Target, a UspA domain-containing protein from Actinoplanes: MRTPTIVVGTDGAASGNEAVRWAAREAVRRDLTLQVVHVLDWDGGTSALAEFAGNNFALARELADIVAAAGVATAHDAAPEVEAEPLTLVGRPAARLLAAAERAELLVVGTHRRNRLAGLIFGSVSRRVARHAPCPVRVVEGSPNGDSVVTRRSIRGGT

Starting nanobody, numbered sequentially along the chain: QVQLQESGGGLVQPGGSLRLSCSASGSISSGTVMGWYRQALGKQRELVANIFSSGNTYYIDSVKGRFTISRDNAKNMVYLQMNSLKPEDTAVYFCNAYVYRSNGDFAFREYWGQGTQVTVSS

A model of the two together, with the target as the first chain:
Amino acid sequence: MRTPTIVVGTDGAASGNEAVRWAAREAVRRDLTLQVVHVLDWDGGTSALAEFAGNNFALARELADIVAAAGVATAHDAAPEVEAEPLTLVGRPAARLLAAAERAELLVVGTHRRNRLAGLIFGSVSRRVARHAPCPVRVVEGSPNGDSVVTRRSIRGGT
Amino acid sequence: QVQLQESGGGLVQPGGSLRLSCSASGSISSGTVMGWYRQALGKQRELVANIFSSGNTYYIDSVKGRFTISRDNAKNMVYLQMNSLKPEDTAVYFCNAYVYRSNGDFAFREYWGQGTQVTVSS
């Protein structure tokens, strides 16, 4: 029923990269693949990439693809043997992450209060995901320096 | 940091051609998207063309078929070949770059040149 995959959401910022690193190590530990997902919120007004790109959807999509690909590089840096692939989705972040995780073993998302520029997907997204996930959810707190993780929290969804 | 310097602007007759160049200094990575924008007097800056790290290009409708963006990664140069120029192409043209970085609050940093004037008049 479930695919042998962990899904992790990333915004490409320093705070979100800890979620990717954690998910990469977990995927190796469980002998699972990793799907690194970036959701471009083009129409919803919550994406910093969409705001940054203005009316240029082609630019916004290219930037989003770069974020997802960089997440895979971050995953390999943290866990060199991980089998990871990028995925860019367009739509509402929580809805698209939930759909991507429909058959996943685990959904990983980050949270970071310093991502206050328009439309970053963490914060309210992690709450919504935890309530509705079709699989277990892990919420990973980022560190400003990437080395100083103060706390890690688990939120169990749907199992 | 990235510094951008445009050249190649000038005065040209309608139907003429110009080639703009943008020299980039500093670190340019595979996550860089470069482009050209323009700003006519009294108007907002508007996109003209992008060239993506994939090699794909994008043009606004008013310049399709007349303008060609290209890049030379070995020389850290981006070019805009402008053919069949019209008076409405008169503007200051700016080179820009969007550079990925993984350690800030936002994944991309935006860099701009100082601009080069293109004037198309009969």

All structures here are predicted, and every binding outcome is computed from their interfaces rather than measured.

## Variant 1: S53R and F106L

Ser53 in CDR2 only grazes target Glu62 and Ile66, while Phe106 in CDR3 rests against target Ala48, Leu49 and Phe52. With S53R and F106L together, predicted affinity falls sharply. The nanobody cannot be placed reliably, so there are no new contacts to interpret. Either the lost ring or the bulky new charge could be responsible, and the starting design remains the parent sequence.

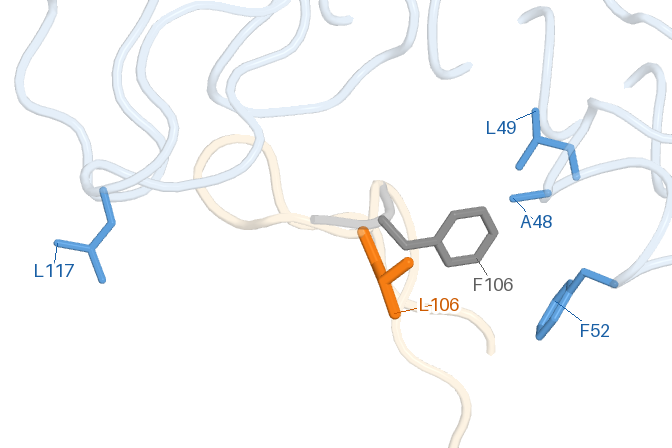
F106L beside target Ala48, Leu49 and Phe52, with the old side chain gray, the new one orange and target residues blue. Each close-up shows one of several predicted models, with close polar atoms joined by dashes; only those that persist from model to model count as bonds in the text.

## Variant 2: Y100N and F106V

Tyr100 in CDR3 hydrogen-bonds to the backbone of target Gly12 and lies against Ile66 and Ala70, while binder Phe106 covers the patch around target Leu49. Replacing both is computed to be unfavorable. Asn100 keeps only the Ile66 contact and Val106 just brushes target Ala13, although binder Asn56 gains a hydrogen bond to target Glu62. The shorter side chains probably cannot span the surfaces the rings cover.

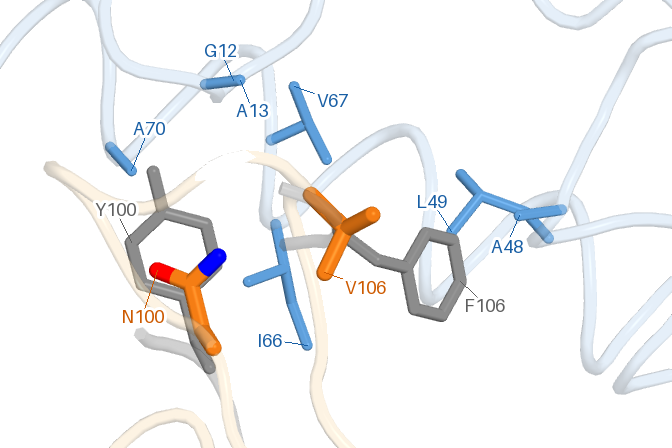
Y100N and F106V with target Gly12, Ala13, Leu49, Ile66 and Ala70.

## Variant 3: S102G and A107P

In CDR3, Ser102 uses its backbone to hydrogen-bond with target Ala14 and Asn17, and binder Ala107 sits against target Gly12. Predicted affinity rises with these mutations, and both enter the parent sequence. Gly102 keeps the backbone bonds, Pro107 adds target Val67 to the Gly12 contact, and binder Tyr100 gains a hydrogen bond to Asn17. Proline may add nonpolar surface and steady the loop, but its effect cannot be separated from glycine's.

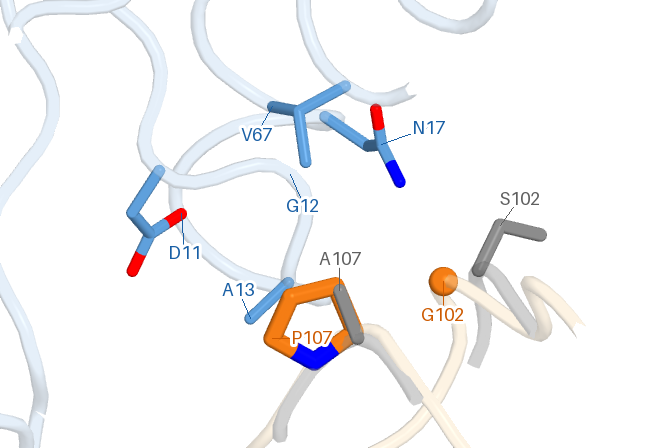
A107P and S102G with target Gly12, Asn17 and Val67.

## Variant 4: D105R

Asp105 in CDR3 hydrogen-bonds to target His112. Reversing its charge is computed to be unfavorable. Arg105 only skims target Ala13, and the loop loses hydrogen bonds to target Ala14 and Asn17, despite new contacts in CDR2. Asp105 forms a salt bridge with target Arg114 in the starting model, so a positive charge plausibly suits this neighborhood poorly.

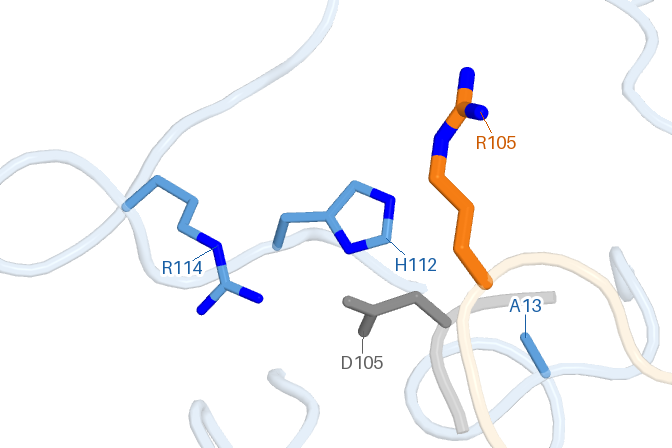
D105R with target Ala13, His112 and Arg114.

## Variant 5: G31Y

Gly31 in CDR1 makes only glancing contact with target Ile66. With tyrosine there, predicted affinity rises, and G31Y is carried forward. The ring lies along target Ile66, Ala69, Ala70 and Ala73. These small alanines likely leave a shallow nonpolar face on the helix that a flat ring can cover.

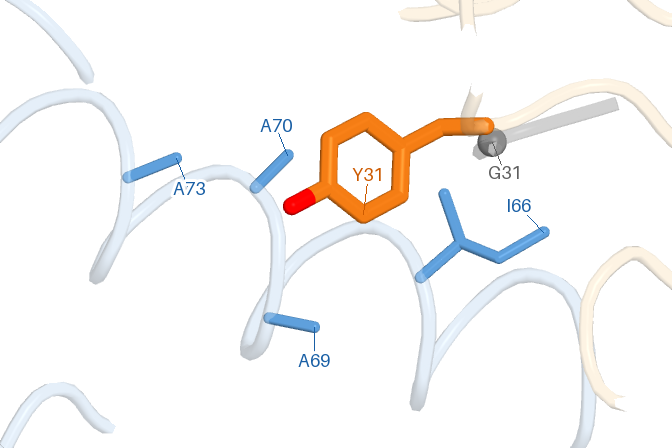
G31Y with target Ile66, Ala69, Ala70 and Ala73.

## Variant 6: N56K and P107L

Binder Asn56 in CDR2 hardly reaches target Glu62, while Pro107 in CDR3 fits against target Gly12 and Val67. The pair of mutations is computed to be strongly unfavorable. Lys56 forms a salt bridge with Glu62, but Leu107 loses Val67 and the nanobody shifts, pulling its Tyr31 off target Ala69 and Ala70. Losing proline's constraint may be the cause, though the new charge could also move the binder.

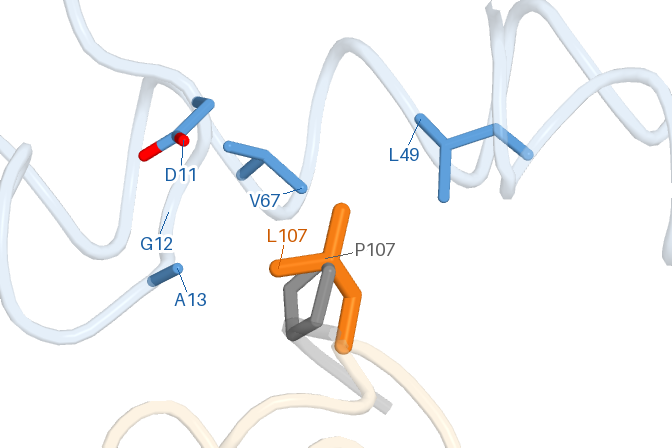
P107L with target Gly12, Leu49 and Val67.

## Variant 7: F108D

Phe108 in CDR3 nestles among target Leu49, Phe52, Leu63, Ile66 and Val67. Predicted affinity falls steeply when aspartate replaces it, and no dependable binding arrangement emerges. The likely reason is that a short, charged side chain cannot fill this hydrophobic pocket and is costly to remove from water.

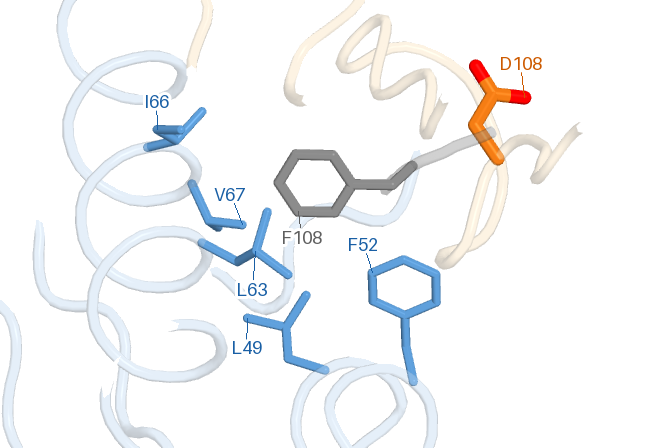
F108D with target Leu49, Phe52, Leu63, Ile66 and Val67.

## Variant 8: Y98F and F106P

Tyr98 in CDR3 contacts target Phe52 and Leu59, and binder Phe106 covers target Ala48, Leu49 and Phe52. This variant is computed to be highly unfavorable. Phe98 meets target Leu49, Phe52 and Leu63, but Pro106 has no lasting contact, and binder Tyr31 loses much of its packing. Since position 98 stays engaged, F106P is the likelier cause, although it is not tested alone.

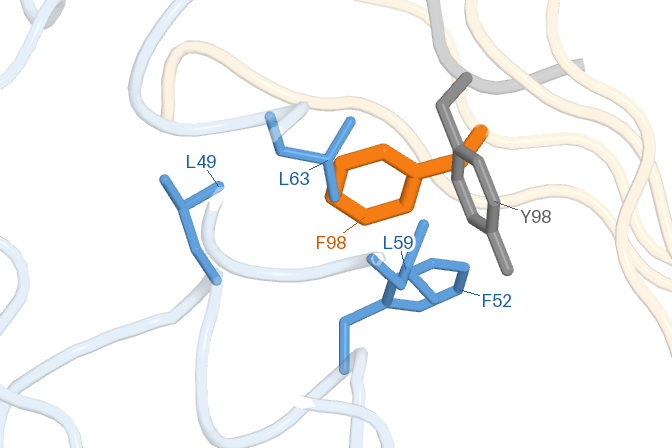
Y98F with target Leu49, Phe52, Leu59 and Leu63.

## Variant 9: G104E and F108P

Gly104 in CDR3 shares a backbone hydrogen bond with target Ala14, and binder Phe108 fills the hydrophobic pocket. After both mutations, predicted affinity falls far below that of the parent sequence. Glu104 bonds to the backbone of target Gly12 instead, Pro108 retains only target Phe52, and the nanobody shifts. An underfilled pocket and a distorted loop probably both contribute.

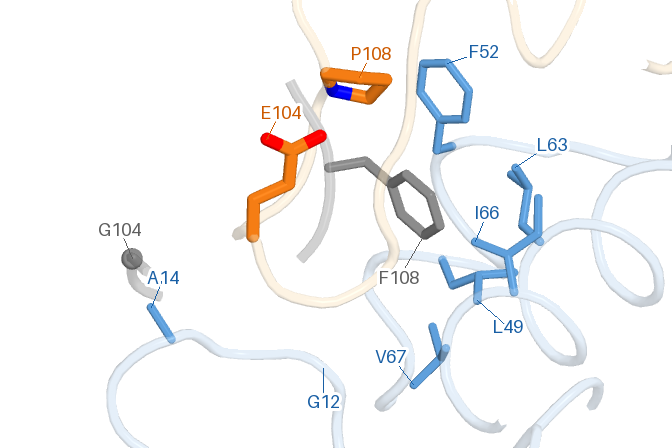
F108P and G104E with target Gly12, Ala14, Phe52 and Leu63.

## Variant 10: P107T

Here binder Pro107, which touches target Gly12 and Val67, changes on its own. Threonine is computed to be strongly unfavorable. It makes no stable target contact, the binder moves, and its neighbor Phe106 loses target Phe52. This suggests that proline shapes CDR3 for the surrounding residues as well as supplying its own packing.

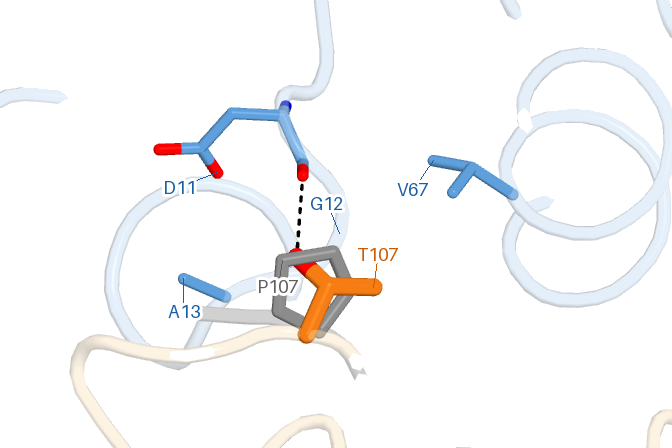
P107T with target Asp11, Gly12, Ala13 and Val67.

## Variant 11: Y98G and Y100R

Binder Tyr98 leans on target Phe52 and Leu59. Binder Tyr100 hydrogen-bonds to target Gly12 and Asn17 while covering Ile66 and Ala70. Predicted affinity falls greatly when they become glycine and arginine. The modelled complex is too uncertain to show new contacts, but removing both rings presumably strips away much of the nonpolar interface.

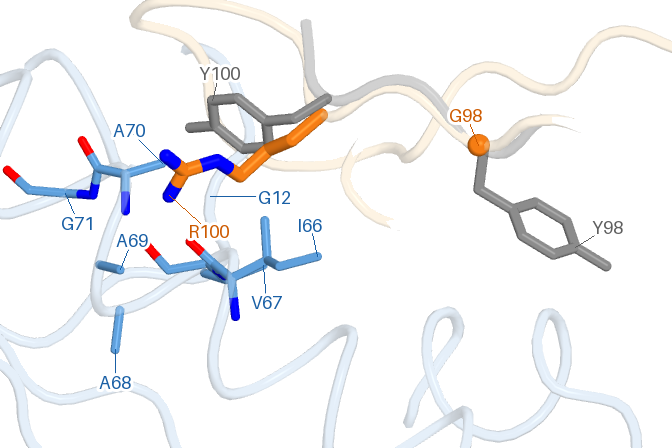
Y100R and Y98G laid onto the parent's pose, with target Gly12, Ile66 and Ala70.

## Variant 12: N50K

Asn50 in CDR2 lightly touches target Asn56 and Leu59. Lysine leaves predicted affinity essentially unchanged, and the parent sequence keeps asparagine. Lys50 still only grazes Leu59, with some contacts gained and lost elsewhere. The position is probably too loosely engaged for this swap to matter.

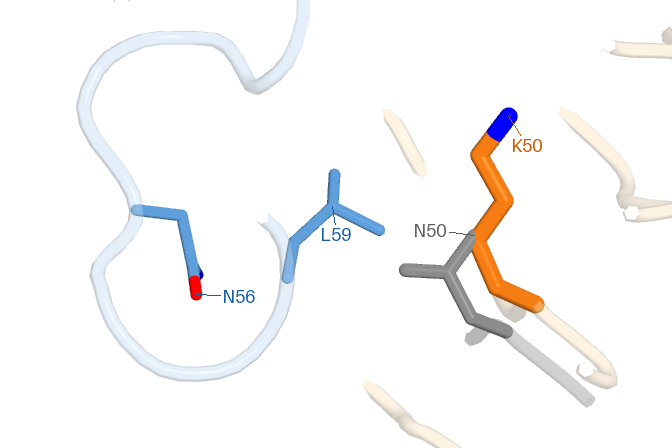
N50K with target Asn56 and Leu59.

## Variant 13: Y100A and N103L

Binder Tyr100 bridges target Gly12 and Asn17 to Ile66 and Ala70, whereas Asn103 in CDR3 merely brushes target Ala14. Together the mutations are computed to be very unfavorable. Ala100 scarcely reaches Ile66, Leu103 finds no steady partner, and binder Gly102 loses its bond to Asn17. Given how much more the tyrosine does, its removal likely dominates.

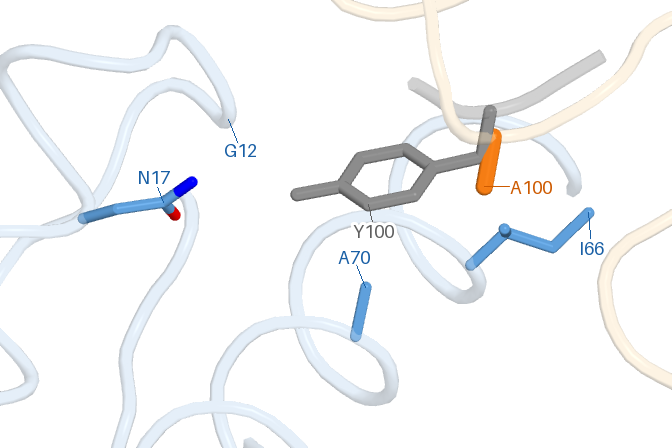
Y100A with target Gly12, Asn17, Ile66 and Ala70.

## Variant 14: Y31I

Tyr31 in CDR1 covers target Ile66, Ala69, Ala70 and Ala73. With isoleucine in its place, predicted affinity falls. Ile31 makes no persistent contact, although binder Thr32 picks up Ile66. Hydrophobicity alone seems insufficient here, perhaps because a branched side chain lacks the ring's reach and flatness.

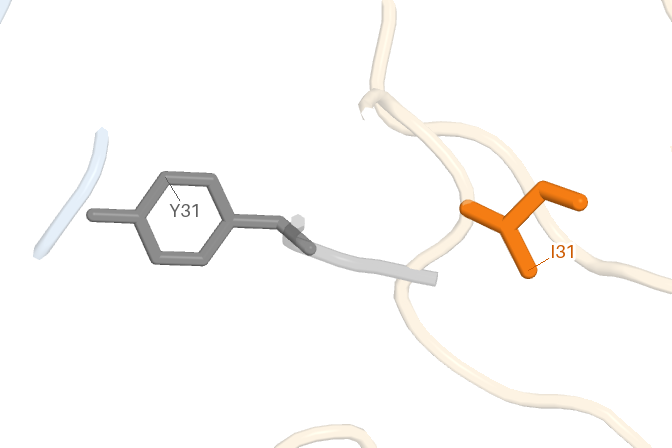
Y31I with the old binder laid onto the new pose, where no target residue is close enough to be drawn.

## Variant 15: Y58N and Y98F

Tyr58 in CDR2 rests on target Asn56 and Ala58, and Tyr98 in CDR3 on target Phe52 and Leu59. The combination is computed to be favorable and becomes the parent sequence. Asn58 hydrogen-bonds to target Asn56 while keeping Ala58, and Phe98 adds target Leu63. Binder Leu47 and Asn50 also gain packing.

Dropping the hydroxyl at position 98 may suit its nonpolar surroundings, though neither mutation can be credited alone. The result also points further toward F106P as the problem in variant 8.

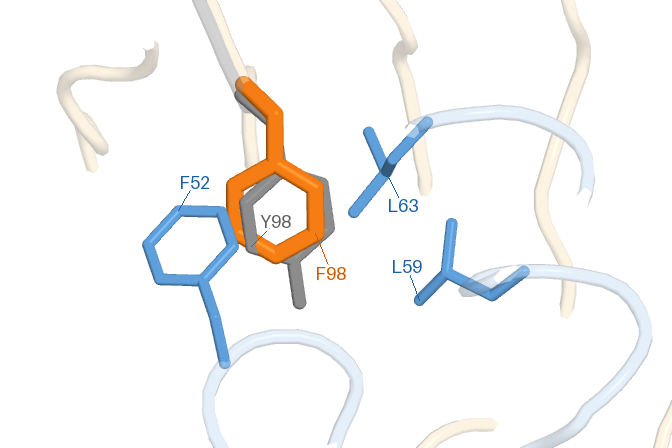
Y98F with target Phe52, Leu59 and Leu63.

## Variant 16: Y31G and G102S

Binder Tyr31 now lies on target Ile66, Ala69 and Ala70, and the backbone of binder Gly102 bonds to target Asn17. When both revert to their starting residues, predicted affinity falls sharply. Gly31 only grazes Ile66. Ser102 keeps its backbone bond, but binder Tyr100 loses its Asn17 bond and its packing against target Gly12. The missing ring probably matters, as variant 5 suggests, and serine may also unsettle CDR3.

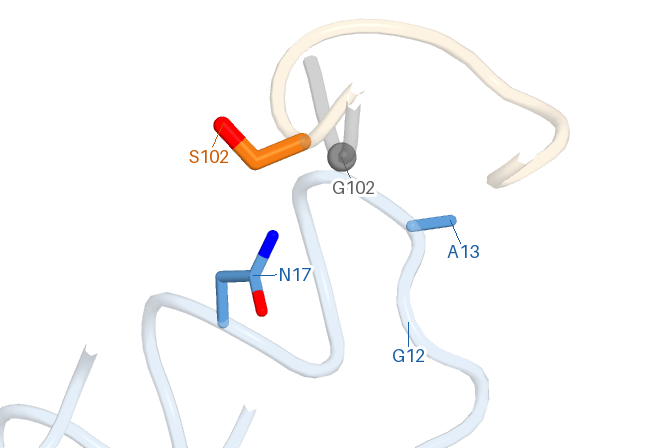
G102S with target Gly12, Ala13 and Asn17.

## Variant 17: Y31W and G102H

The same binder residues, Tyr31 on the target helix and Gly102 beside target Asn17, become larger. This is computed to be unfavorable. Trp31 keeps target Ile66 and Ala70 and trades Ala69 for Ala73. His102 retains the backbone bond, yet binder Tyr100 loses the same contacts as in variant 16. That recurrence suggests a side chain at 102 disturbs Tyr100, although tryptophan's own effect remains unresolved.

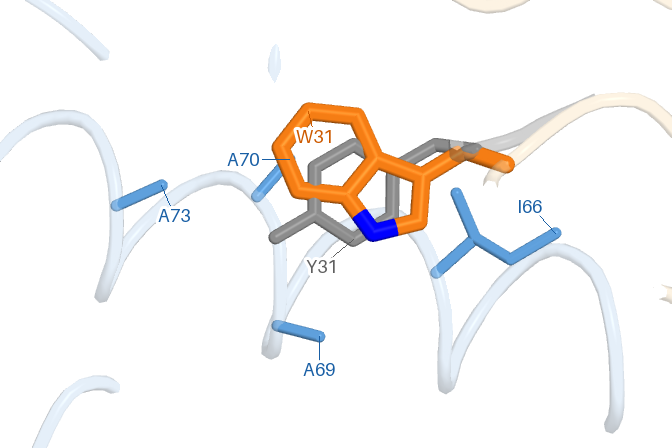
Y31W with target Ile66, Ala69, Ala70 and Ala73.

## What the predictions favor

The best design is variant 15, carrying G31Y, Y58N, Y98F, S102G and A107P. Its interface is confidently modelled, and its predicted affinity is far above that of the starting nanobody.

Final sequence: QVQLQESGGGLVQPGGSLRLSCSASGSISSYTVMGWYRQALGKQRELVANIFSSGNTNYIDSVKGRFTISRDNAKNMVYLQMNSLKPEDTAVYFCNAFVYRGNGDFPFREYWGQGTQVTVSS

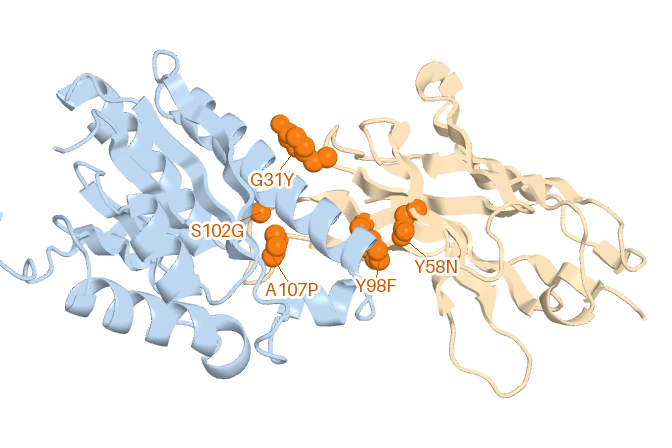
The final complex, with the target pale blue, the binder pale orange and side chains that differ from the start as orange spheres.

The predictions favor aromatic rings spread over the target's nonpolar helices. Binder Phe108 fills the pocket lined by target Leu49, Phe52, Leu63, Ile66 and Val67, flanked by binder Phe98 and Phe106. Tyr31 extends that coverage from CDR1 to target Ala69 and Ala70, while binder Tyr100 combines packing with hydrogen bonds to target Gly12 and Asn17.

They also favor a CDR3 shaped by Pro107, with Gly102 and Gly104 offering backbone hydrogen bonds, and aspartate over arginine at 105. In CDR2, a small polar residue fits at 58 when paired with Phe98, and position 50 tolerates lysine. The changes to avoid are shrinking or charging the core aromatics, replacing Pro107, and probably adding a side chain at 102.